# Reworking a nanobody against KhpA

The surface that this nanobody covered on KhpA, an RNA-binding protein from the Terrabacteria group, combined a helical face with the edge of a beta sheet. Hydrophobic side chains and small glycines lay among lysine and arginine residues, while the sheet edge offered backbone groups for hydrogen bonding.

The target sequence: MSSIAAESKSISGLLEYLIKSLVDDPESVTITEVERPDITVYEVRVAPGDLGRIIGKQGRVVNALRTVARAAARGERRVQVEVISDAS

The starting nanobody: DVQLVESGGGLVQAGGSLRLSCAASGFTFSDYWMYWGRQAPGKGREWVSGISSDGDVTAYASSVKGRFTISRDNAKNTLYLQMNNLKPEDTALYYCARPEDDDADFGDLDGFHWGQGTQVTVSS

Modelled complex:
């Protein structure tokens, strides 16, 4: 049976699922996982019109997404979330 | 009253770097997401970058991703923008911004307090 560690691609899947439920253009949502020596970065791309929905009031939405991602990593690795607004 | 004062702009050749600063006063800086915007001559104001109140979440326009780095120092009430590999199309007046109220949407520019800006000019 797969372990929770084998669920690393499910962190990206979980973020994608949550973000797609929050935005007006879910087809523009992508999550890219970038591995670095001591940190994993989740790059979140949304349509420009959806940036405010992802950040939310005083960043509450994106901070909640960050908290979920870090909880899913179970403190085993440093996690960062970057939001990128694609105009193209 | 809220004050945002930008500095660090100047003239630089393409490929060069600049570091912008924004001194904040009149509010609890550490409670707020902070943003950089810019306005090129003859164009509307556009979003450049944002950073969460604790600095752990950042956001970038795709045109600057990988070249610009937003950061903040909450002990000094200062927001920063490190701009590397500058291009002529980065020429603009750069503004620091804070949301006006709880539901500020980045797409609504009137929902922010803006500084007076600092000029960045990139020669080709």
């Amino acid at each position: 049976m797969s372990s929770i560690a084998a669920e690393s691609k499910s962190i990206s899947g979980l973020l994608e699922y949550l973000i797609k439920s929050l935005v007006d253009d879910p087809e523009s949502v992508t999550i890219t996982e970038v591995e670095r020596p001591d940190i994993t970065v989740y790059e979140v791309r949304v349509a420009p019109g959806d940036l405010g929905r992802i950040i939310g009031k005083q960043g509450r939405v994106v901070n909640a997404l960050r908290t979920v991602a870090r909880a899913a990593a179970r403190g085993e690795r440093r996690v960062q979330v970057e939001v990128i607004s694609d105009a193209s | 009253d809220v004050q945002l004062v930008e500095s660090g702009g100047g003239l630089v050749q393409a490929g060069g770097s600049l570091r912008l600063s924004c001194a904040a006063s009149g509010f609890t800086f550490s409670d707020y997401w902070m943003y950089w915007g810019r306005q090129a001559p003859g164009k509307g104001r556009e979003w450049v970058s944002g950073i969460s109140s604790d600095g752990d979440v950042t956001a970038y326009a795709s045109s600057v991703k990988g070249r610009f780095t937003i950061s903040r120092d909450n002990a000094k009430n200062t927001l920063y923008l490190q701009m590397n590999n500058l291009k002529p199309e980065d020429t603009a007046l750069y503004y620091c911004a804070r949301p006006e109220d709880d539901d500020a949407d980045f797409g609504d520019l009137d929902g922010f307090h803006w500084g007076q800006g600092t000029q960045v000019t990139v020669s080709s």

All structures and binding effects described here were predicted by computation, and none was measured.

In the starting model, the nanobody's Trp33 in CDR1, the first binding loop, lay against KhpA's Ile55, Gly59 and Val62. Its Thr58, Tyr60 and Ser62 paired backbone to backbone with the target's strand at Val83 and Ser85. Each candidate was built on the best design so far, the working design, and compared with it. Below, residues belong to the nanobody unless marked as the target's.

## Trp33Val + Thr58Glu

Predicted binding was reduced with Trp33Val + Thr58Glu. The candidate had no reliable pose, so its contacts were unknown. Valine probably could not cover the patch occupied by tryptophan, and glutamate may have been unwelcome near KhpA's acidic Glu82.

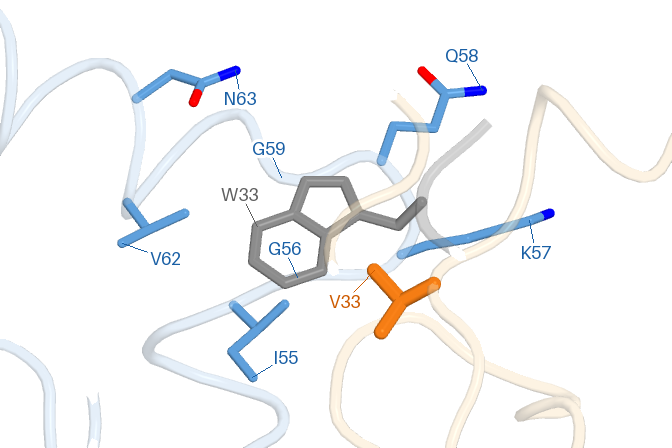
Trp33Val near KhpA's Ile55, Gly59 and Val62, with the old side chain in gray, the new one in orange and target residues in blue. Here and below, any dashes link polar atoms that lie close in one sampled model; some don't hold up in repeat predictions, and the text doesn't count them.

## Val57Ile + Asp105Glu

Val57Ile + Asp105Glu greatly improved predicted binding and became the working design. In CDR2, isoleucine kept valine's contacts with KhpA's Val62 and Arg66 and also reached its Asn63. In CDR3, Asp105 had only grazed the target's Gly52, whereas the longer glutamate rested against its Lys57.

Elsewhere, Thr58 gained a hydrogen bond to KhpA's Glu82, Asp102 a salt bridge to its Arg60, and Phe106 contact with its Ile55. Slightly longer side chains of similar chemistry may have tightened the fit, though neither replacement was tested alone.

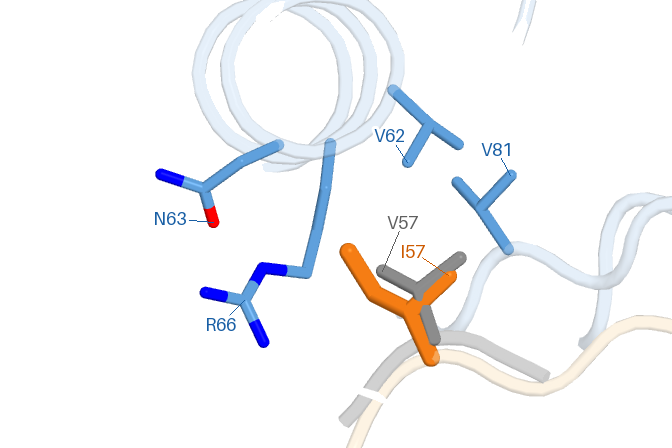
Val57Ile beside KhpA's Val62, Asn63 and Arg66.

## Tyr35Asp + Ser53Trp + Ala104Thr

With Tyr35Asp + Ser53Trp + Ala104Thr, predicted binding improved, and all three were carried forward. Ser53 had made no lasting contact, but tryptophan lay over KhpA's Gly59 and Asn63. Glycine leaves backbone exposed, which can suit a flat ring. Asp35 lost tyrosine's faint touch on the target's Ile55, and position 104 stayed peripheral. Glu105 also gained a salt bridge to KhpA's Lys57, so the benefit may have had several sources.

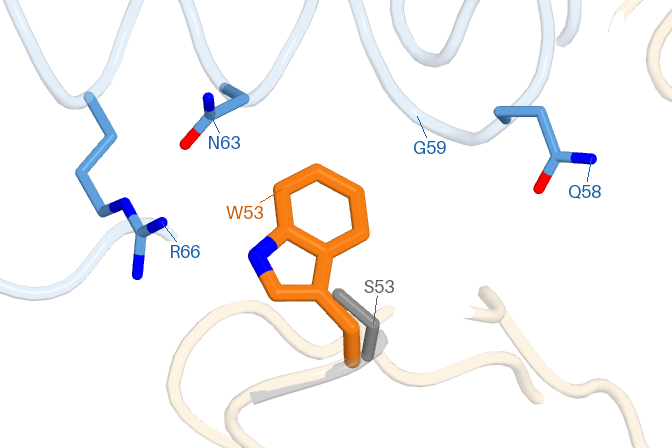
Ser53Trp beside KhpA's Gly59 and Asn63.

## Asp56Pro + Ala59Tyr + Asp103Ser

Asp56Pro + Ala59Tyr + Asp103Ser sharply reduced predicted binding and left no dependable pose. Both aspartates had been marginal contacts, but Ala59 had sat against KhpA's Val83. Tyrosine may have crowded that spot, or proline may have distorted the backbone leading into the paired strand.

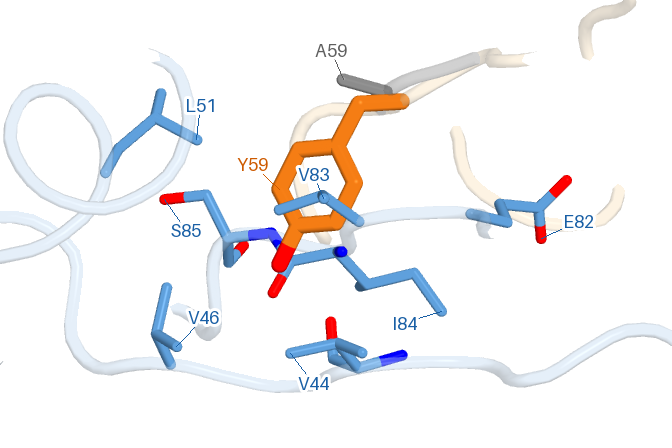
Ala59Tyr laid onto the earlier design's pose, near KhpA's Leu51 and Val83.

## Asp102Asn + Glu105Lys

Predicted binding was greatly reduced by Asp102Asn + Glu105Lys, and the complex could not be placed with confidence. Glu105 had paired with KhpA's Lys57, and Asp102 had hovered near its Lys57 and Arg60. Removing acids and adding a positive charge plausibly worked against this basic patch.

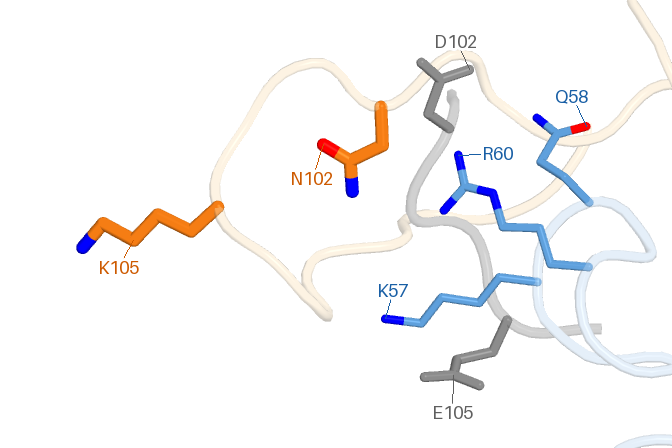
Asp102Asn + Glu105Lys overlaid on the earlier pose, with KhpA's Lys57, Gln58 and Arg60.

## Tyr32Phe + Thr58Ile + Asp102Glu

Tyr32Phe + Thr58Ile + Asp102Glu left predicted binding essentially unchanged and was not kept. Ile58 lost threonine's hydrogen bond to KhpA's Glu82 but preserved the backbone pairing with its Val83. Position 32 loosened against the target's Gln58, while Glu102 made a backbone hydrogen bond with its Arg60. The threonine hydroxyl appeared dispensable, unless that new bond compensated.

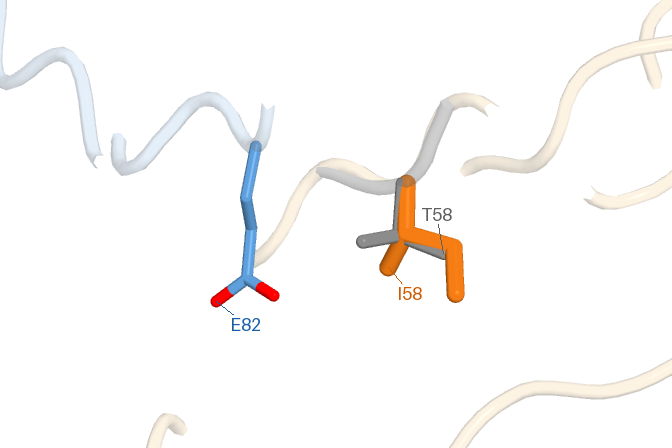
Thr58Ile next to KhpA's Glu82.

## Trp33Tyr + Asp102His + Asp103Glu

A large reduction in predicted binding followed Trp33Tyr + Asp102His + Asp103Glu. Tyr33 still met KhpA's Gln58 but lost tryptophan's hold on its Ile55, Gly59 and Val62. Trp53 lost its packing, and Asp54 its salt bridge to the target's Arg66. His102 hydrogen-bonded to KhpA's Gln58 and Glu103 paired with its Lys57, but these polar gains apparently could not replace the central packing.

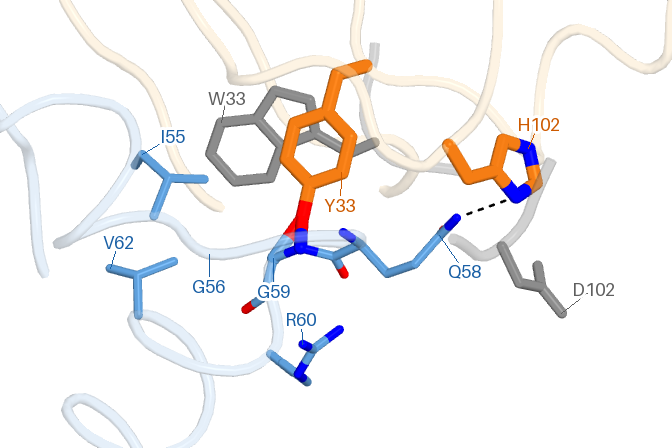
Trp33Tyr + Asp102His with KhpA's Ile55, Gln58, Gly59 and Val62.

## Asp56Lys + Pro99Tyr + Glu105Asp

For Asp56Lys + Pro99Tyr + Glu105Asp, predicted binding was much reduced, with no trustworthy pose. Lysine may have been repelled by KhpA's Arg66 and Arg70. The candidate also replaced a rigid proline that had leaned on the target's Gln58 and shortened the acid that had reached its Lys57.

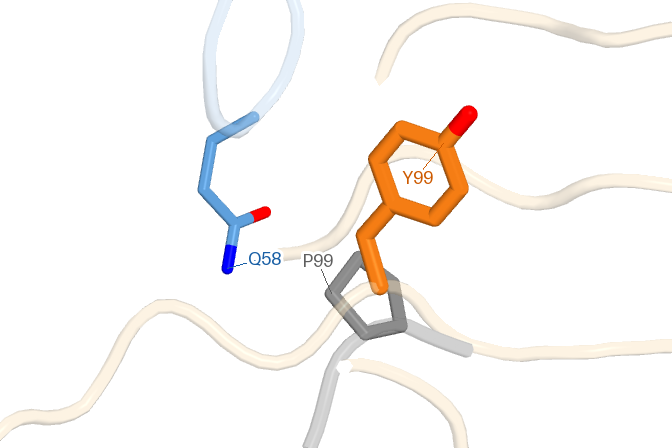
Pro99Tyr placed on the earlier pose, beside KhpA's Gln58.

## Asp56Leu + Ile57Gln

Asp56Leu + Ile57Gln reduced predicted binding substantially. Leucine made fuller contact with KhpA's Arg66 than aspartate had, and glutamine kept isoleucine's neighbors. However, the salt bridges from Asp54 to the target's Arg66 and from Glu105 to its Lys57 disappeared. A polar amide may also have been a poor partner for KhpA's Val62, even while touching it.

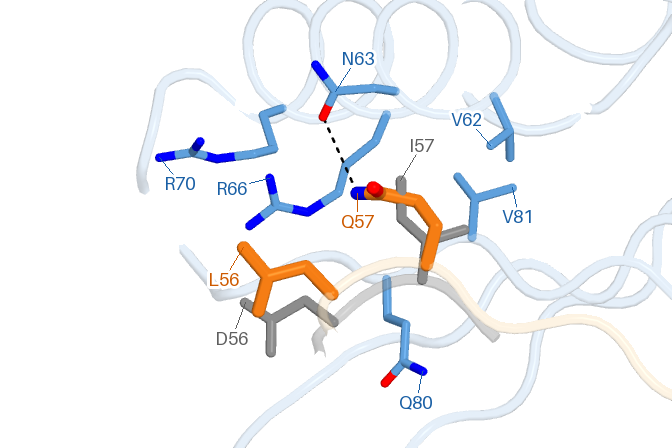
Asp56Leu + Ile57Gln near KhpA's Val62, Asn63 and Arg66.

## Asp35Tyr + Glu100Lys + Glu105Met

Predicted binding was strongly reduced with Asp35Tyr + Glu100Lys + Glu105Met. Methionine still lay against KhpA's Lys57 but could not form glutamate's salt bridge. Positions 35 and 100 had no stable contacts before or after. All three replacements made the nanobody less negative, a possible drawback against a basic surface.

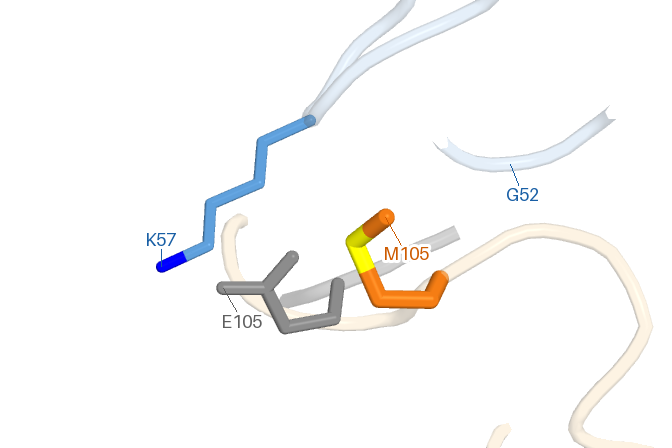
Glu105Met with KhpA's Gly52 and Lys57.

## Asp56Leu + Ile57Gln + Glu105Arg

Asp56Leu + Ile57Gln + Glu105Arg greatly reduced predicted binding, and no clear pose emerged. Arginine put a like charge where glutamate had paired with KhpA's Lys57. Its share of the loss was uncertain, since the other two replacements had already fared badly together.

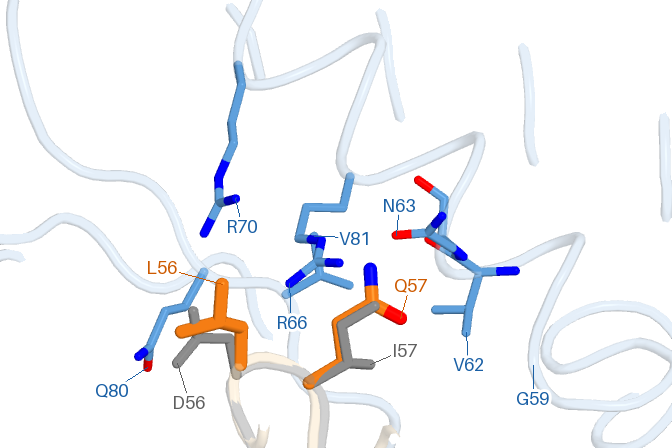
Asp56Leu + Ile57Gln overlaid on the earlier pose, near KhpA's Val62, Arg66 and Val81.

## Ile57Phe + Asp101Leu + Glu105Asp

With Ile57Phe + Asp101Leu + Glu105Asp, predicted binding was markedly reduced and the pose was unresolved. Phenylalanine may have been too bulky for isoleucine's place against the helix. Asp101's backbone hydrogen bond with KhpA's Gln58 and Glu105's salt bridge could also have been disturbed.

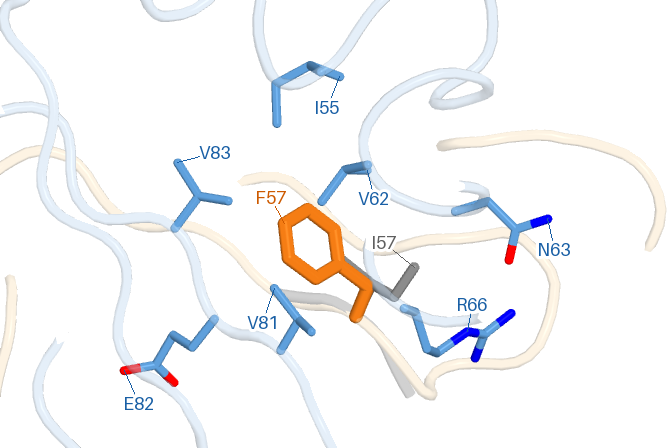
Ile57Phe laid onto the earlier pose, among KhpA's Val62, Arg66 and Val81.

## Trp33Glu + Asp56Leu + Glu105Trp

Trp33Glu + Asp56Leu + Glu105Trp brought a steep reduction in predicted binding and no reliable pose. The chemistry looked mismatched: an acid replaced the ring covering KhpA's Ile55 and Val62, and a ring replaced the acid paired with its Lys57.

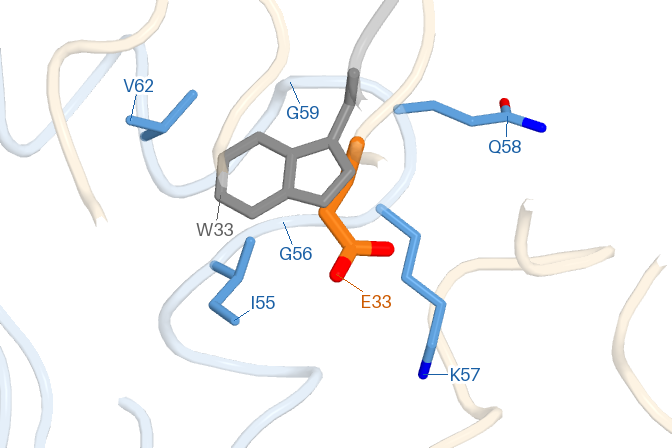
Trp33Glu near KhpA's Ile55, Gly59 and Val62.

## Ile57Gln + Thr104Tyr

Predicted binding was heavily reduced by Ile57Gln + Thr104Tyr, and the new contacts could not be established. Glutamine again displaced a hydrophobic partner of KhpA's Val62. Thr104 had only brushed the target's Lys57, although a large tyrosine there might have interfered too.

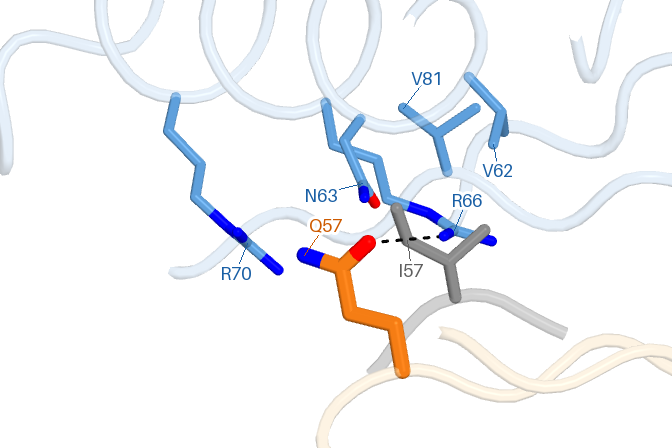
Ile57Gln with KhpA's Val62, Asn63 and Arg66.

## Trp53Ser + Ile57Val + Glu105Asp

Trp53Ser + Ile57Val + Glu105Asp restored three starting residues, and predicted binding was about unchanged. The working design stayed in place. Ser53 and Asp105 made no lasting contacts where their larger counterparts had, and Val57 no longer reached KhpA's Asn63. The contacts did not explain this tolerance, which cautioned against treating Trp53, Ile57 or Glu105 as essential.

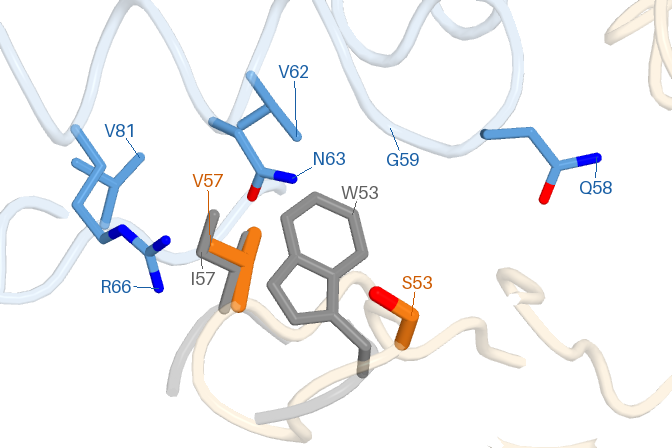
Trp53Ser + Ile57Val beside KhpA's Gly59, Val62 and Asn63.

## Asp31Asn + Gly55Ser + Phe112Tyr

Predicted binding improved with Asp31Asn + Gly55Ser + Phe112Tyr, which became the working design. None of the old residues had a stable contact, and of the new ones only Asn31 grazed KhpA, at its Gln58. Asp56, however, gained a hydrogen bond to the target's Gln80 and backbone pairing with its Val81, while Thr58 lost its bond to KhpA's Glu82. The benefit may have been indirect, through a shift in CDR2 that extended the strand pairing.

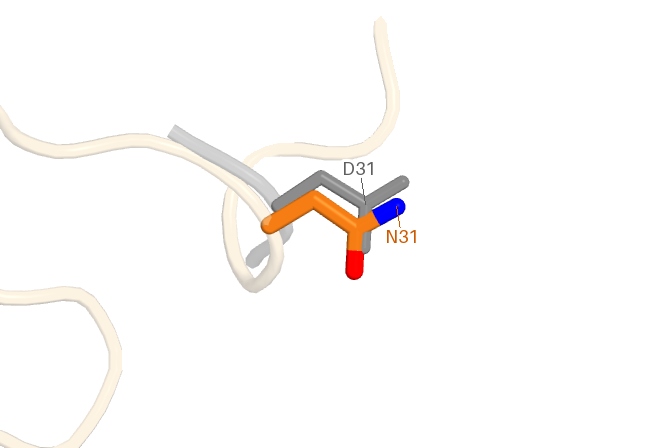
Asp31Asn, with no target residue close enough to be drawn.

## Trp33Val + Thr58Tyr

Trp33Val + Thr58Tyr sharply reduced predicted binding. Tyr58 kept the backbone pairing and added contacts with KhpA's Gln80 and Glu82. Val33 met only the target's Gln58, abandoning its Ile55, Gly59 and Val62. Losing that coverage probably outweighed anything gained along the strand.

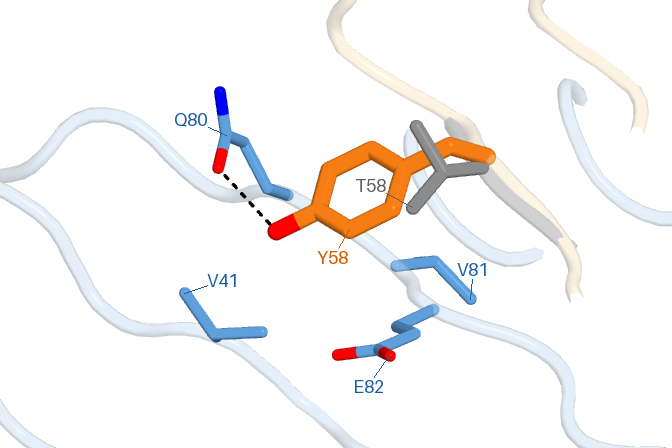
Thr58Tyr beside KhpA's Gln80, Val81 and Glu82.

## Trp53Leu + Asp102Leu + Glu105Lys

Predicted binding was greatly reduced with Trp53Leu + Asp102Leu + Glu105Lys. Leu102 settled against KhpA's Gln58, but Leu53 lost the contacts with its Gly59 and Asn63, and Lys105 only skimmed its Lys57. Trp33 also slipped off the target's Val62, and Asp54 lost its salt bridge. Since serine at 53 and aspartate at 105 had been tolerated, the charge shift in CDR3 was a plausible cause.

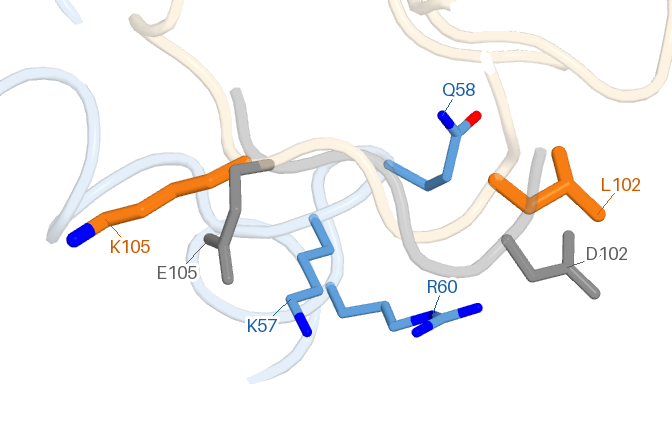
Asp102Leu + Glu105Lys near KhpA's Lys57, Gln58 and Arg60.

## Pro99Asp + Asp102Thr

Pro99Asp + Asp102Thr reduced predicted binding. Asp99 kept proline's contact with KhpA's Gln58 and bonded to its backbone, while the formerly marginal position 102 gained a backbone hydrogen bond with the target's Lys57. In exchange, Asp101 lost its bond to KhpA's Gln58, Glu105 its packing against the target's Lys57, and Lys65 its salt bridge to the target's Glu43. Proline may have helped hold CDR3 in shape.

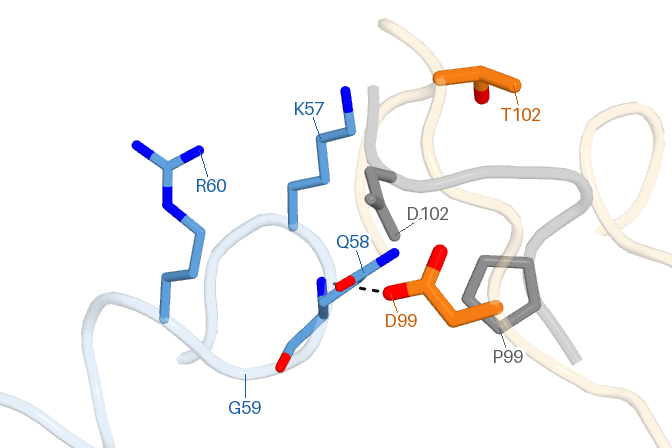
Pro99Asp + Asp102Thr with KhpA's Lys57, Gln58 and Arg60.

## The final design

The best design overall carried Asp31Asn + Tyr35Asp + Ser53Trp + Gly55Ser + Val57Ile + Ala104Thr + Asp105Glu + Phe112Tyr. Its predicted binding was greatly improved over the start, and its interface was modelled with confidence.

The final sequence: DVQLVESGGGLVQAGGSLRLSCAASGFTFSNYWMDWGRQAPGKGREWVSGISWDSDITAYASSVKGRFTISRDNAKNTLYLQMNNLKPEDTALYYCARPEDDDTEFGDLDGYHWGQGTQVTVSS

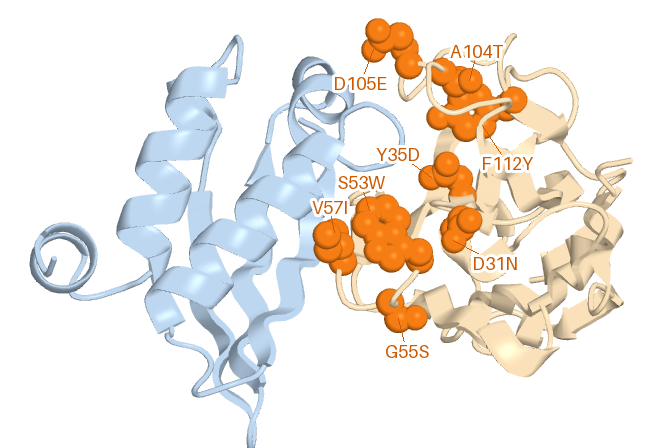
The final complex, with KhpA in pale blue, the nanobody in pale orange and side chains that differ from the start as orange spheres.

## What KhpA wanted from a binder

Replacements always came in groups, so preferences at single positions remained inferences. On the helical face, the predictions favored tryptophan at 33, as every candidate that replaced it lost ground. They also favored isoleucine or valine at 57 over glutamine or phenylalanine. Trp47 and Phe106 covered KhpA's Leu51 but were never varied, and Trp53 added packing without appearing essential.

Along the sheet edge, the favored design paired its backbone through positions 56, 58, 60 and 62, with a small alanine at 59 and some freedom in the side chain at 58. Complementary charges surrounded these contacts: Asp54 and Asp56 faced the target's Arg66, Lys65 its Glu43 and Glu82, and Glu105 its Lys57.

Overall, the predictions favored keeping aspartate at 56, proline at 99 and an acid at 105. They argued against adding positive charge to CDR3, and against trading away the packing of Trp33 for new polar contacts at the rim.